# Substitutions in an antibody Fv against peptide-methionine (R)-S-oxide reductase

The target was peptide-methionine (R)-S-oxide reductase: MNTKKLTPEQHHILEEKGTEPPFSGTLLHNTKKGTYRCAACGNEIFSSDTKFDSDCGWPSFSDAKKGSIKLSEDNSLGIKRIEVTCTHCGGHLGHLFDDGPKPTGKRYCINSLAMEFKEKK

The starting Fv, numbered sequentially along each chain, was: VH: EVQLVQSGAEVKKPGASVKVSCKASGYTFTDYAFHWVRQAPGQGLEWIGGINPHDGATIYRRKFQGRVTMTADTSTSTVYMELSSLRSEDTAVYYCARLSIAGLDYWGQGTLVTVSS VL: DVQVTQSPSSLSASVGDRVTITCRSSQSLLNTPASRLSSWYLHKPGKAPQLLIYEISRRASGVPDRFSGSGSGTDFTLTISSLQPEDFATYYCMQISKVPFTFGQGTKVEIK

Computed backbone of the complex, before any changes:
């Protein structure tokens, strides 16, 4: 529970499995060093070291912090996709694709509204 | 309340440039992207491109690439679209609109740009 | 690019009529992260466009419940259950799932 209050748009993403429009997110081109945390619970999920620019229009990461995310099949739209959720609170973050850069080959395509960035001092 | 107020009508000759402004108020300017849409006489709506004022990043429709430049000035909460090498077919009403999770939820009043010899 | 085609291009109707406008995309929007970002706009001459429906079926704030949206994949529908005098306008669908964003060509709803 907690004291964290989501905006209506954050709630739509994290709780209702929505997706922000491409190229709309404030973290899309963030190049600062630091960590990306679940906006609902503060769980640390991605390091700035794994962030890369992609053509997809959403923040993209090549890897996640071990144990921070859960992957599940999402067949809700008649197409198989891999949903990424926060392990701590279950919030929807985005989707995983296998067209990412080496060595992982993974692209975690994550809603900016699902994350909160904490800059390294 | 959210408002987008655009600069006034312009008349230009072919080959000139035009710069249209769009001033935002009623919300945190850098939280939302802005997109530009135009409508030529007798035609439908056409998307031109967009800018995220948070970092200045832009995306442009390919047919405008090389002729359009979008910028944002956070100190005045204003976005701009400049279109160069104007042709008569660029005569249109140009709209700015804010992009939220709901889509283009607030629009400016439109700016008529007339290109004539 | 995703092409978006509306039908009909125009229609005549009376106050109280049920109106249905359809929109078809050239590609399925189900296979992107933003697969539900299809939207509908109302546009009157001399006015800015007004958002009616987003994410296929959600009404924007302040939009009357006579407007509804539905659809999936490539096919999307706007329905006005009982047309009112202020609803005579041109309607556009728009996809914002994939750049470049694209509008349908518009459907003009005229008084009969």
């Amino acid at each position: 529970m907690n004291t964290k209050k989501l905006t209506p748009e954050q709630h739509h993403i994290l709780e209702e499995k929505g997706t922000e429009p491409p190229f709309s997110g404030t973290l899309l081109h963030n190049t600062k060093k630091g960590t990306y945390r679940c906006a609902a619970c503060g769980n640390e999920i991605f390091s700035s070291d794994t962030k890369f620019d992609s053509d997809c229009g959403w923040p993209s990461f090549s890897d996640a912090k071990k144990g921070s995310i859960k992957l599940s099949e999402d067949n809700s739209l008649g197409i198989k996709r891999i949903e990424v959720t926060c392990t701590h609170c279950g919030g929807h973050l985005g989707h995983l694709f296998d067209d990412g850069p080496k060595p992982t080959g993974k692209r975690y395509c994550i809603n900016s509204l699902a994350m909160e960035f904490k800059e390294k001092k | 309340e959210v408002q987008l107020v655009q600069s006034g009508a312009e008349v230009k000759k072919p080959g000139a440039s035009v710069k249209v402004s769009c001033k935002a108020s009623g919300y945190t300017f850098t939280d939302y992207a802005f997109h530009w849409v135009r409508q030529a006489p007798g035609q439908g709506l056409e998307w031109i491109g967009g800018i995220n004022p948070h970092d200045g990043a832009t995306i442009y429709r390919r047919k405008f690439q090389g002729r359009v430049t979008m910028t944002a000035d956070t100190s005045t909460s204003t976005v701009y679209m400049e279109l160069s090498s104007l042709r008569s077919e660029d005569t249109a009403v140009y709209y700015c609109a804010r992009l939220s999770i709901a889509g283009l939820d607030y629009w400016g009043q439109g700016t008529l740009v007339t290109v004539s010899s | 690019d995703v092409q978006v085609t509306q039908s009909p291009s125009s229609l005549s109707a009376s106050v109280g009529d049920r109106v249905t406008i359809t929109c078809r995309s050239s590609q399925s929007l189900l296979n992107t992260p933003a697969s539900r970002l299809s939207s509908w706009y109302l546009h009157k001459p001399g006015k800015a466009p007004q958002l009616l429906i987003y994410e296929i079926s959600r009404r924007a704030s302040g939009v009357p419940d006579r407007f509804s949206g539905s659809g999936s994949g490539t096919d999307f529908t706007l329905t006005i259950s009982s047309l009112q005098p202020e609803d005579f306008a041109t309607y556009y669908c728009m996809q914002i799932s994939k750049v470049p964003f694209t509008f349908g060509q518009g459907t003009k709803v005229e008084i009969k």

All structures and outcomes were computed predictions rather than measurements.

## 1. VL Thr32→Ser + VL Glu55→Leu

VL Thr32 formed a backbone hydrogen bond with target Arg81, while VL Glu55 lay against target His12 and hydrogen-bonded to it. Once both substitutions were introduced, the predicted interaction weakened greatly, and the starting design remained the incumbent. The mutant could not be placed reliably on the target. Leucine's inability to replace the bond to His12 may have contributed, although the substitutions were not separated here.

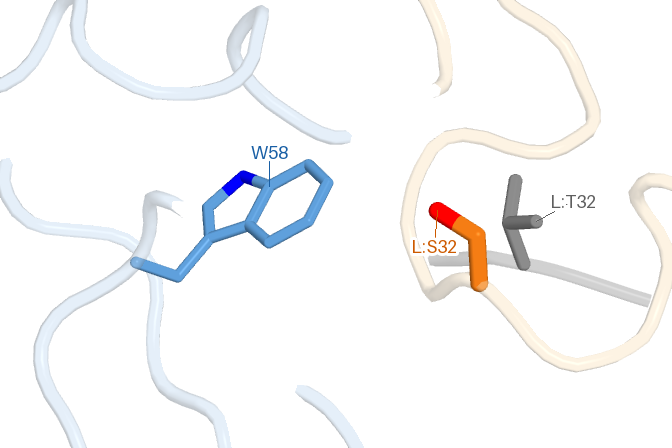
VL Thr32→Ser near target Trp58, with the old side chain in gray, the new in orange and the target in blue. Here and below, any dashes link polar atoms that lie close in one sampled model; the text goes by what most predictions agree on, which may be fewer bonds.

## 2. VH Ala33→Ser

VH Ala33, in CDR-H1, only grazed target Phe23. Serine made no appreciable difference to modelled complex formation and was not retained. It brushed target Ser24 instead, and its hydroxyl apparently found no useful partner.

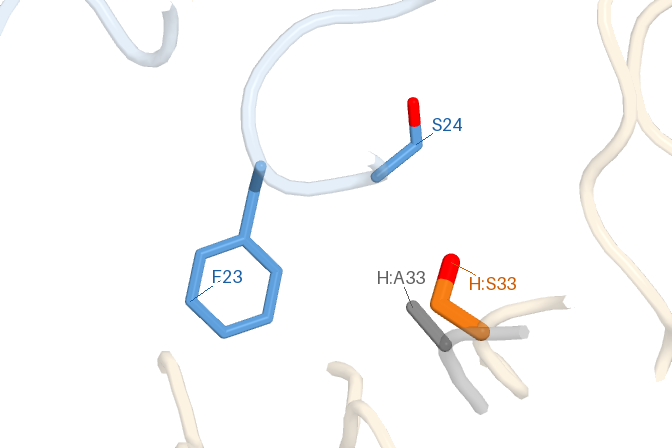
VH Ala33→Ser with target Phe23 and Ser24.

## 3. VH Ile59→Arg

VH Ile59, in CDR-H2, rested against target Phe23. The mutant was predicted to perform like the incumbent and was set aside. Arginine kept the ring contact and added a salt bridge to target Asp55, whose benefit may have been offset by the cost of desolvating and ordering a flexible, charged side chain.

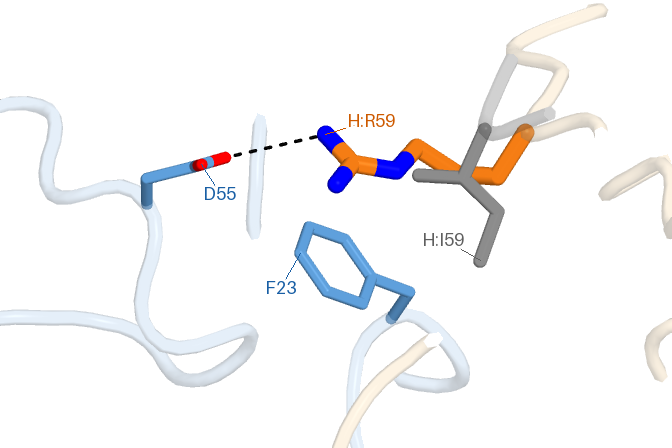
VH Ile59→Arg with target Phe23 and Asp55.

## 4. VH Asn52→Leu + VL Ser35→Pro

VH Asn52 made marginal contact with target Phe23, Ser24 and Gly25, as did VL Ser35 with target Leu77 and Arg81. The pair of substitutions left the Fv a stronger predicted binder, and this mutant became the incumbent.

Leucine packed against target Phe23 and Ser24, proline met target Leu77 and Arg81, and VL Ala34 gained contact with target Thr19. Nonpolar side chains plausibly fitted these loops more closely, and proline may have stiffened CDR-L1, but neither substitution could be credited alone.

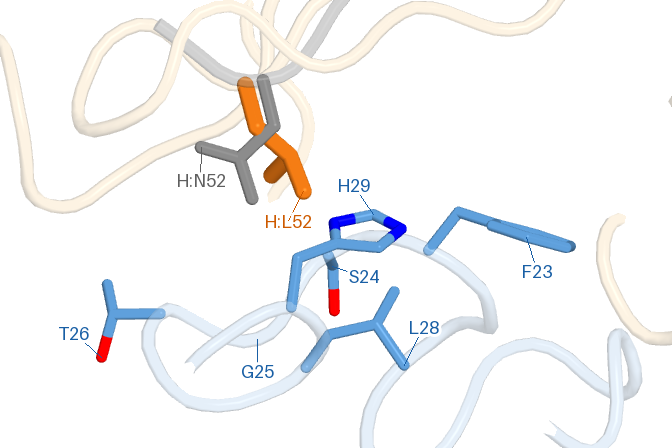
VH Asn52→Leu beside target Phe23, Ser24, Gly25 and neighbouring residues.

## 5. VL Ala34→Trp

VL Ala34, in CDR-L1, sat against target Thr19 and Trp58. Judged by the prediction, tryptophan was a large loss for binding, and alanine was kept. No dependable model of the complex emerged. The indole ring was probably too bulky for a space that accommodated a methyl group.

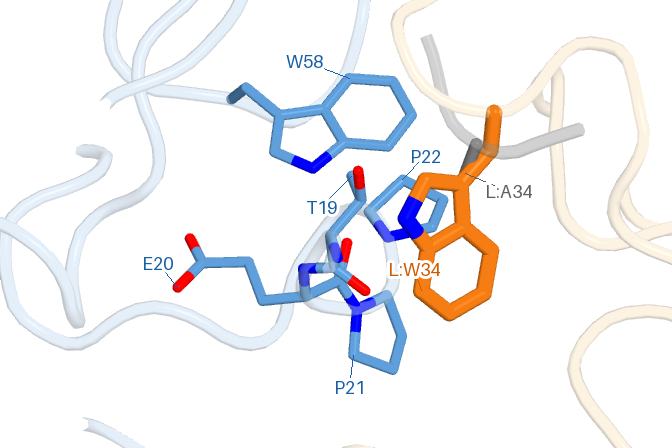
VL Ala34→Trp with target Thr19, Glu20, Pro21, Pro22 and Trp58.

## 6. VH Ile101→Pro

VH Ile101, in CDR-H3, contacted Glu9 and His12 on a target helix and made a backbone hydrogen bond to Glu9. The computed outcome of the substitution was a decline in binding, so the incumbent stood. Proline touched target Glu9 and Leu113, but the hydrogen bond and the His12 contact disappeared, as did the contact of VL Pro33 with target Phe97. Proline lacks an amide hydrogen and restricts the backbone, either of which could explain the loss.

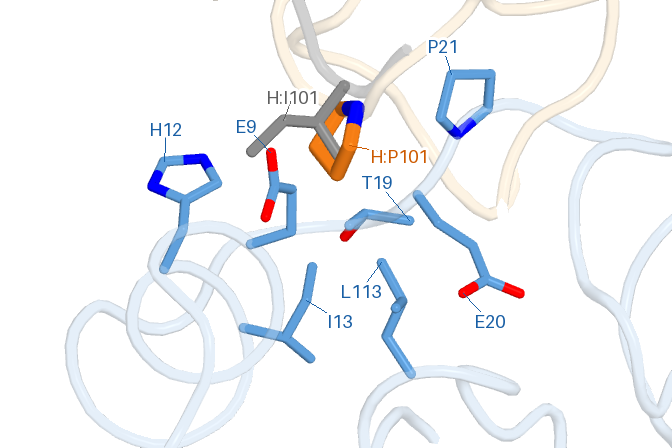
VH Ile101→Pro among target residues including Glu9, His12 and Leu113.

## 7. VL Leu37→Tyr

VL Leu37, in CDR-L1, leaned on target Pro21. The tyrosine mutant was predicted to underperform the incumbent and was discarded. Tyrosine nevertheless reached target Thr19, Glu20 and Pro21 and hydrogen-bonded to the Thr19 backbone. These contacts did not explain the decline, although the larger ring may have fitted with some strain.

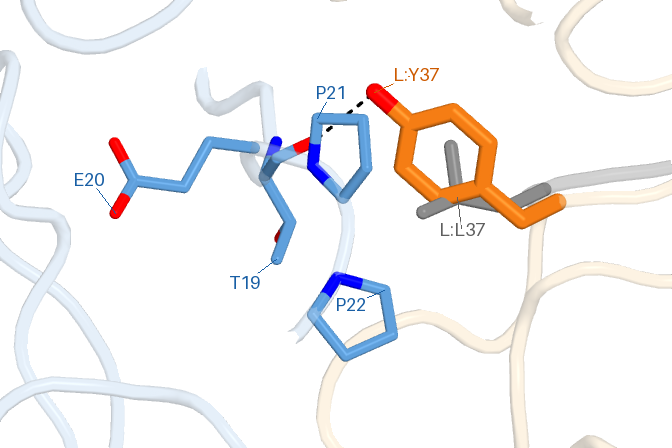
VL Leu37→Tyr beside the target loop from Thr19 to Pro22.

## 8. VH Leu52→Asn + VL Pro33→Phe

VH Leu52 contacted target Phe23 and Ser24, and VL Pro33 nestled against target Trp58, Phe97 and Cys109. With both substitutions introduced, the predicted interaction persisted at about the same strength, and neither was carried forward.

Asparagine hydrogen-bonded to the backbone of target Gly25, and VH Asp55 gained contact with target His29. Phenylalanine kept proline's partners, added target Thr19 and His95, and made a backbone hydrogen bond to target Arg81. Both substitutions may have been neutral, or their effects may have cancelled.

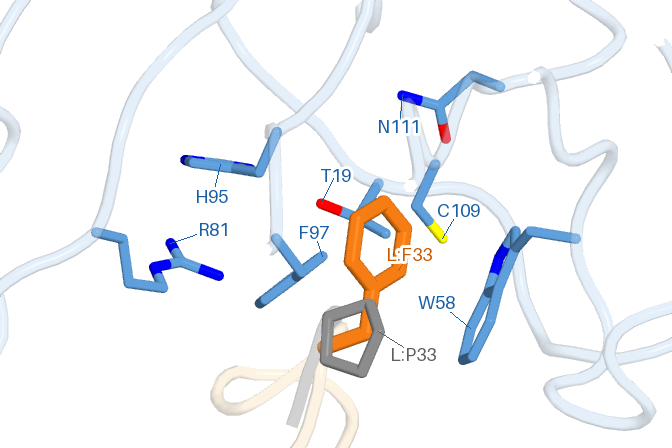
VL Pro33→Phe among target residues including Trp58, His95, Phe97 and Cys109.

## 9. VH His54→Ser + VL Arg58→Asn

VH His54 touched target Thr26 and hydrogen-bonded to its backbone, while VL Arg58 formed a salt bridge with target Glu16. The double substitution had little consequence for modelled complex formation and was not adopted. Serine still touched Thr26, asparagine skimmed target His12, and VH Asp55 met target His29. The lost polar interactions perhaps contributed little, or the new contact compensated.

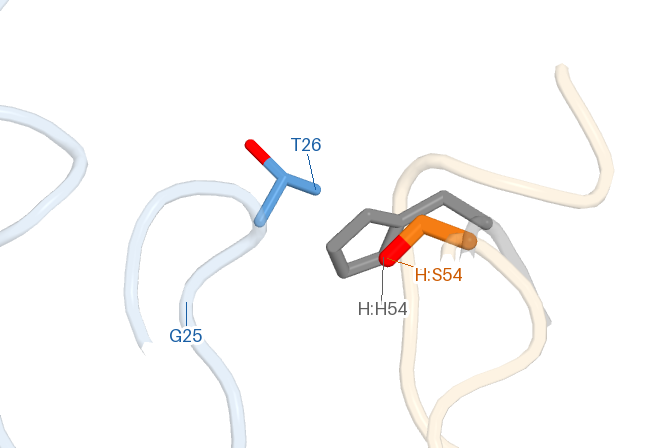
VH His54→Ser with target Gly25 and Thr26.

## 10. VH Ala33→Thr + VH Ile101→Val

VH Ala33 scarcely reached target Phe23 and Ser24, whereas VH Ile101 engaged target Glu9 and His12. The mutant was predicted to outperform the incumbent and replaced it.

Threonine packed against target Ser24, which VH Leu52 relinquished. Valine preserved isoleucine's contacts, including the backbone hydrogen bond to Glu9, and also met target Glu20. The compact, β-branched side chains may have let the VH loops settle more closely, although their contributions were not isolated.

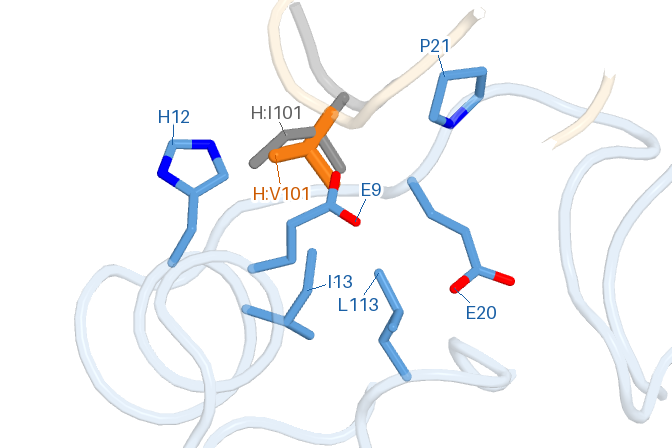
VH Ile101→Val among target residues including Glu9, His12 and Glu20.

## 11. VH Ala102→Tyr

VH Ala102, in CDR-H3, had no persistent contact with the target. Tyrosine left the Fv a stronger predicted binder and was carried into the new incumbent. It lay against target Glu9, suggesting that the ring covered helix surface beyond alanine's reach.

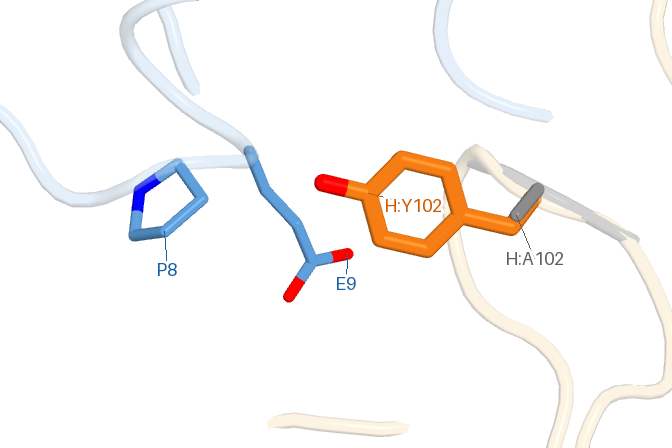
VH Ala102→Tyr with target Pro8 and Glu9.

## 12. VL Glu55→Thr

VL Glu55, in CDR-L2, held target His12 through packing and a hydrogen bond. On the modelled evidence, threonine was a loss for binding, and glutamate stayed. Threonine hardly reached His12, and VL Arg58 also lost contact with that residue. Engaging the imidazole probably depended on glutamate's length and carboxylate.

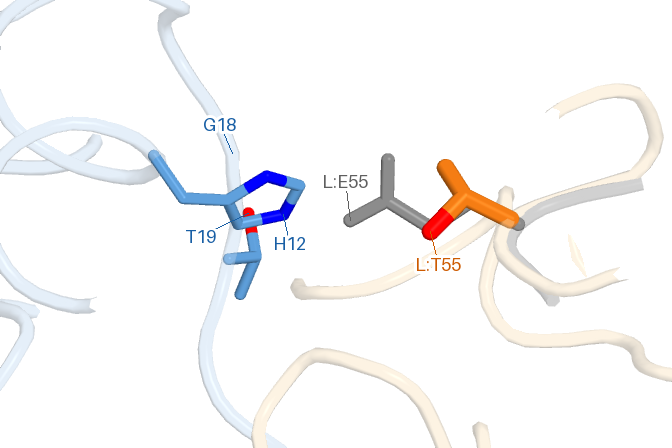
VL Glu55→Thr with target His12, Gly18 and Thr19.

## 13. VH Ile59→Leu

VH Ile59, still against target Phe23, was exchanged for its isomer. The computed outcome for binding was essentially no change, and isoleucine was retained. Leucine maintained the contact, although VL Leu37 lost its packing against target Pro21. As with arginine, an aliphatic surface beside the ring seemed sufficient.

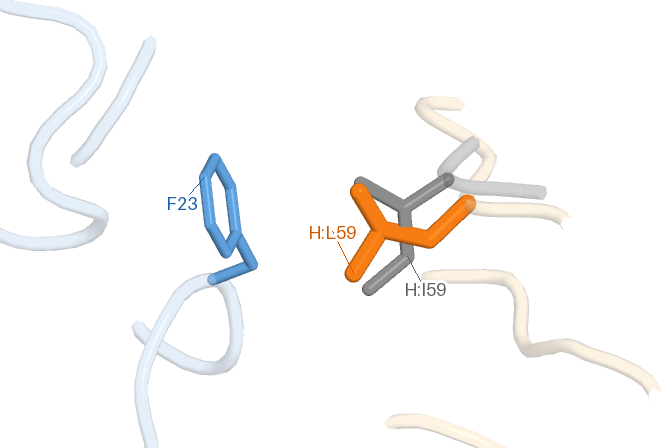
VH Ile59→Leu with target Phe23.

## 14. VL Thr32→Ser

In this incumbent, VL Thr32 only brushed target Arg81. Once serine was introduced, the predicted strength of the interaction remained much the same, and the incumbent was kept. Serine grazed target Trp58, consistent with a peripheral role. This pointed to VL Glu55→Leu as the likelier cause of the first mutant's loss, although the backgrounds differed.

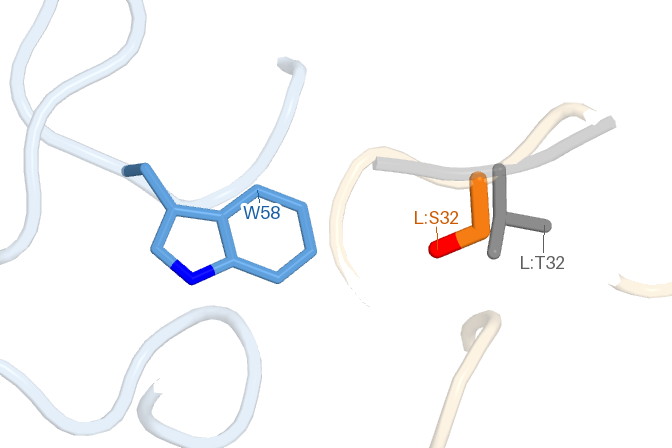
VL Thr32→Ser with target Trp58.

## 15. VL Leu37→Ile

VL Leu37 again began against target Pro21. The consequence of isoleucine for modelled complex formation was a loss, so leucine remained. Isoleucine made only glancing contact with target Thr19, and VL Leu30 parted from target Leu77. Branching nearer the backbone may have displaced CDR-L1. Together with the tyrosine mutant, this suggested a preference for leucine's particular shape.

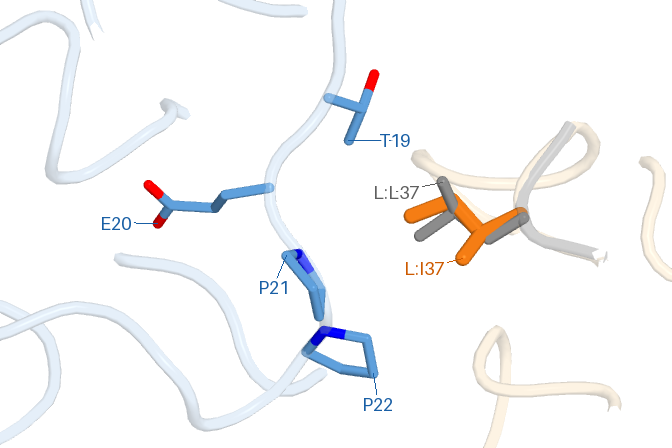
VL Leu37→Ile beside the target loop from Thr19 to Pro22.

## 16. VH Leu99→Met

VH Leu99, in CDR-H3, also bore on target Pro21. Methionine left the Fv an about equally good predicted binder and was not adopted. It preserved the contact, presumably by offering a similar nonpolar surface, while VL Leu37 lost its own contact with Pro21 without evident cost.

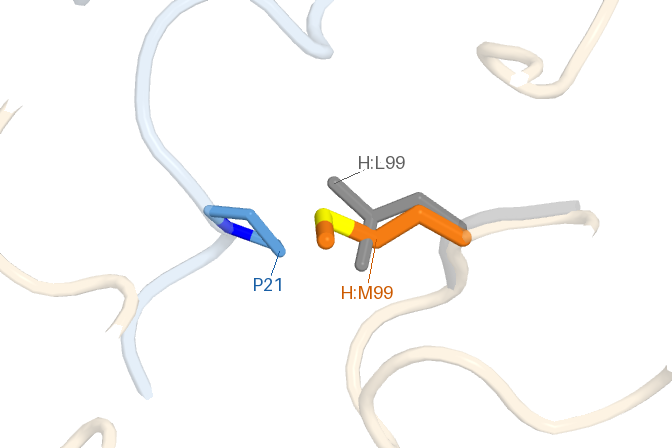
VH Leu99→Met with target Pro21.

## The final design and the target's preferences

The best design overall was mutant 11: VH: EVQLVQSGAEVKKPGASVKVSCKASGYTFTDYTFHWVRQAPGQGLEWIGGILPHDGATIYRRKFQGRVTMTADTSTSTVYMELSSLRSEDTAVYYCARLSVYGLDYWGQGTLVTVSS VL: DVQVTQSPSSLSASVGDRVTITCRSSQSLLNTPAPRLSSWYLHKPGKAPQLLIYEISRRASGVPDRFSGSGSGTDFTLTISSLQPEDFATYYCMQISKVPFTFGQGTKVEIK

It carried VH Ala33→Thr + VH Asn52→Leu + VH Ile101→Val + VH Ala102→Tyr + VL Ser35→Pro. Its interface was modelled with confidence, and its predicted binding was far better than that of the starting Fv.

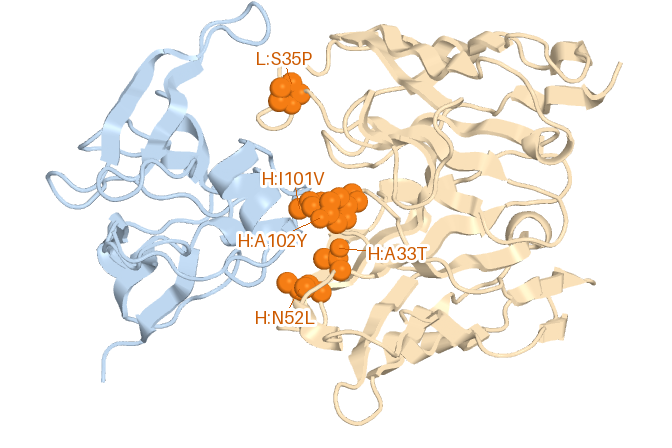
The final complex, with the target in pale blue, the Fv in pale orange and side chains differing from the start as orange spheres.

The predictions favored largely nonpolar coverage of the target loop from Pro21 to Ser24. VH Leu99, VL Leu37 and VL Ile96 surrounded Pro21, VL Phe101 met Pro22, VH Ile59 and VL Val99 met Phe23, and VH Thr33 met Ser24. VH positions 59 and 99 tolerated other side chains with aliphatic surface, whereas VL position 37 preferred leucine to both alternatives.

At the target helix, they favored a hydrogen-bonding backbone and a compact aliphatic side chain at VH position 101, VH Tyr32 and Tyr102 against target Glu9, and VL Glu55 against target His12. Elsewhere, VL Pro33 and the small VL Ala34 fitted against target Trp58, while VL Leu30 and Pro35 covered target Leu77. VH Leu52 with VL Pro35, and VH Thr33 with VH Val101, were supported only as pairs.

Additional salt bridges or hydrogen bonds did not by themselves ensure a predicted gain. The changes to avoid were great bulk at VL position 34, a different shape at VL position 37, removal of the glutamate at VL position 55, and proline at VH position 101.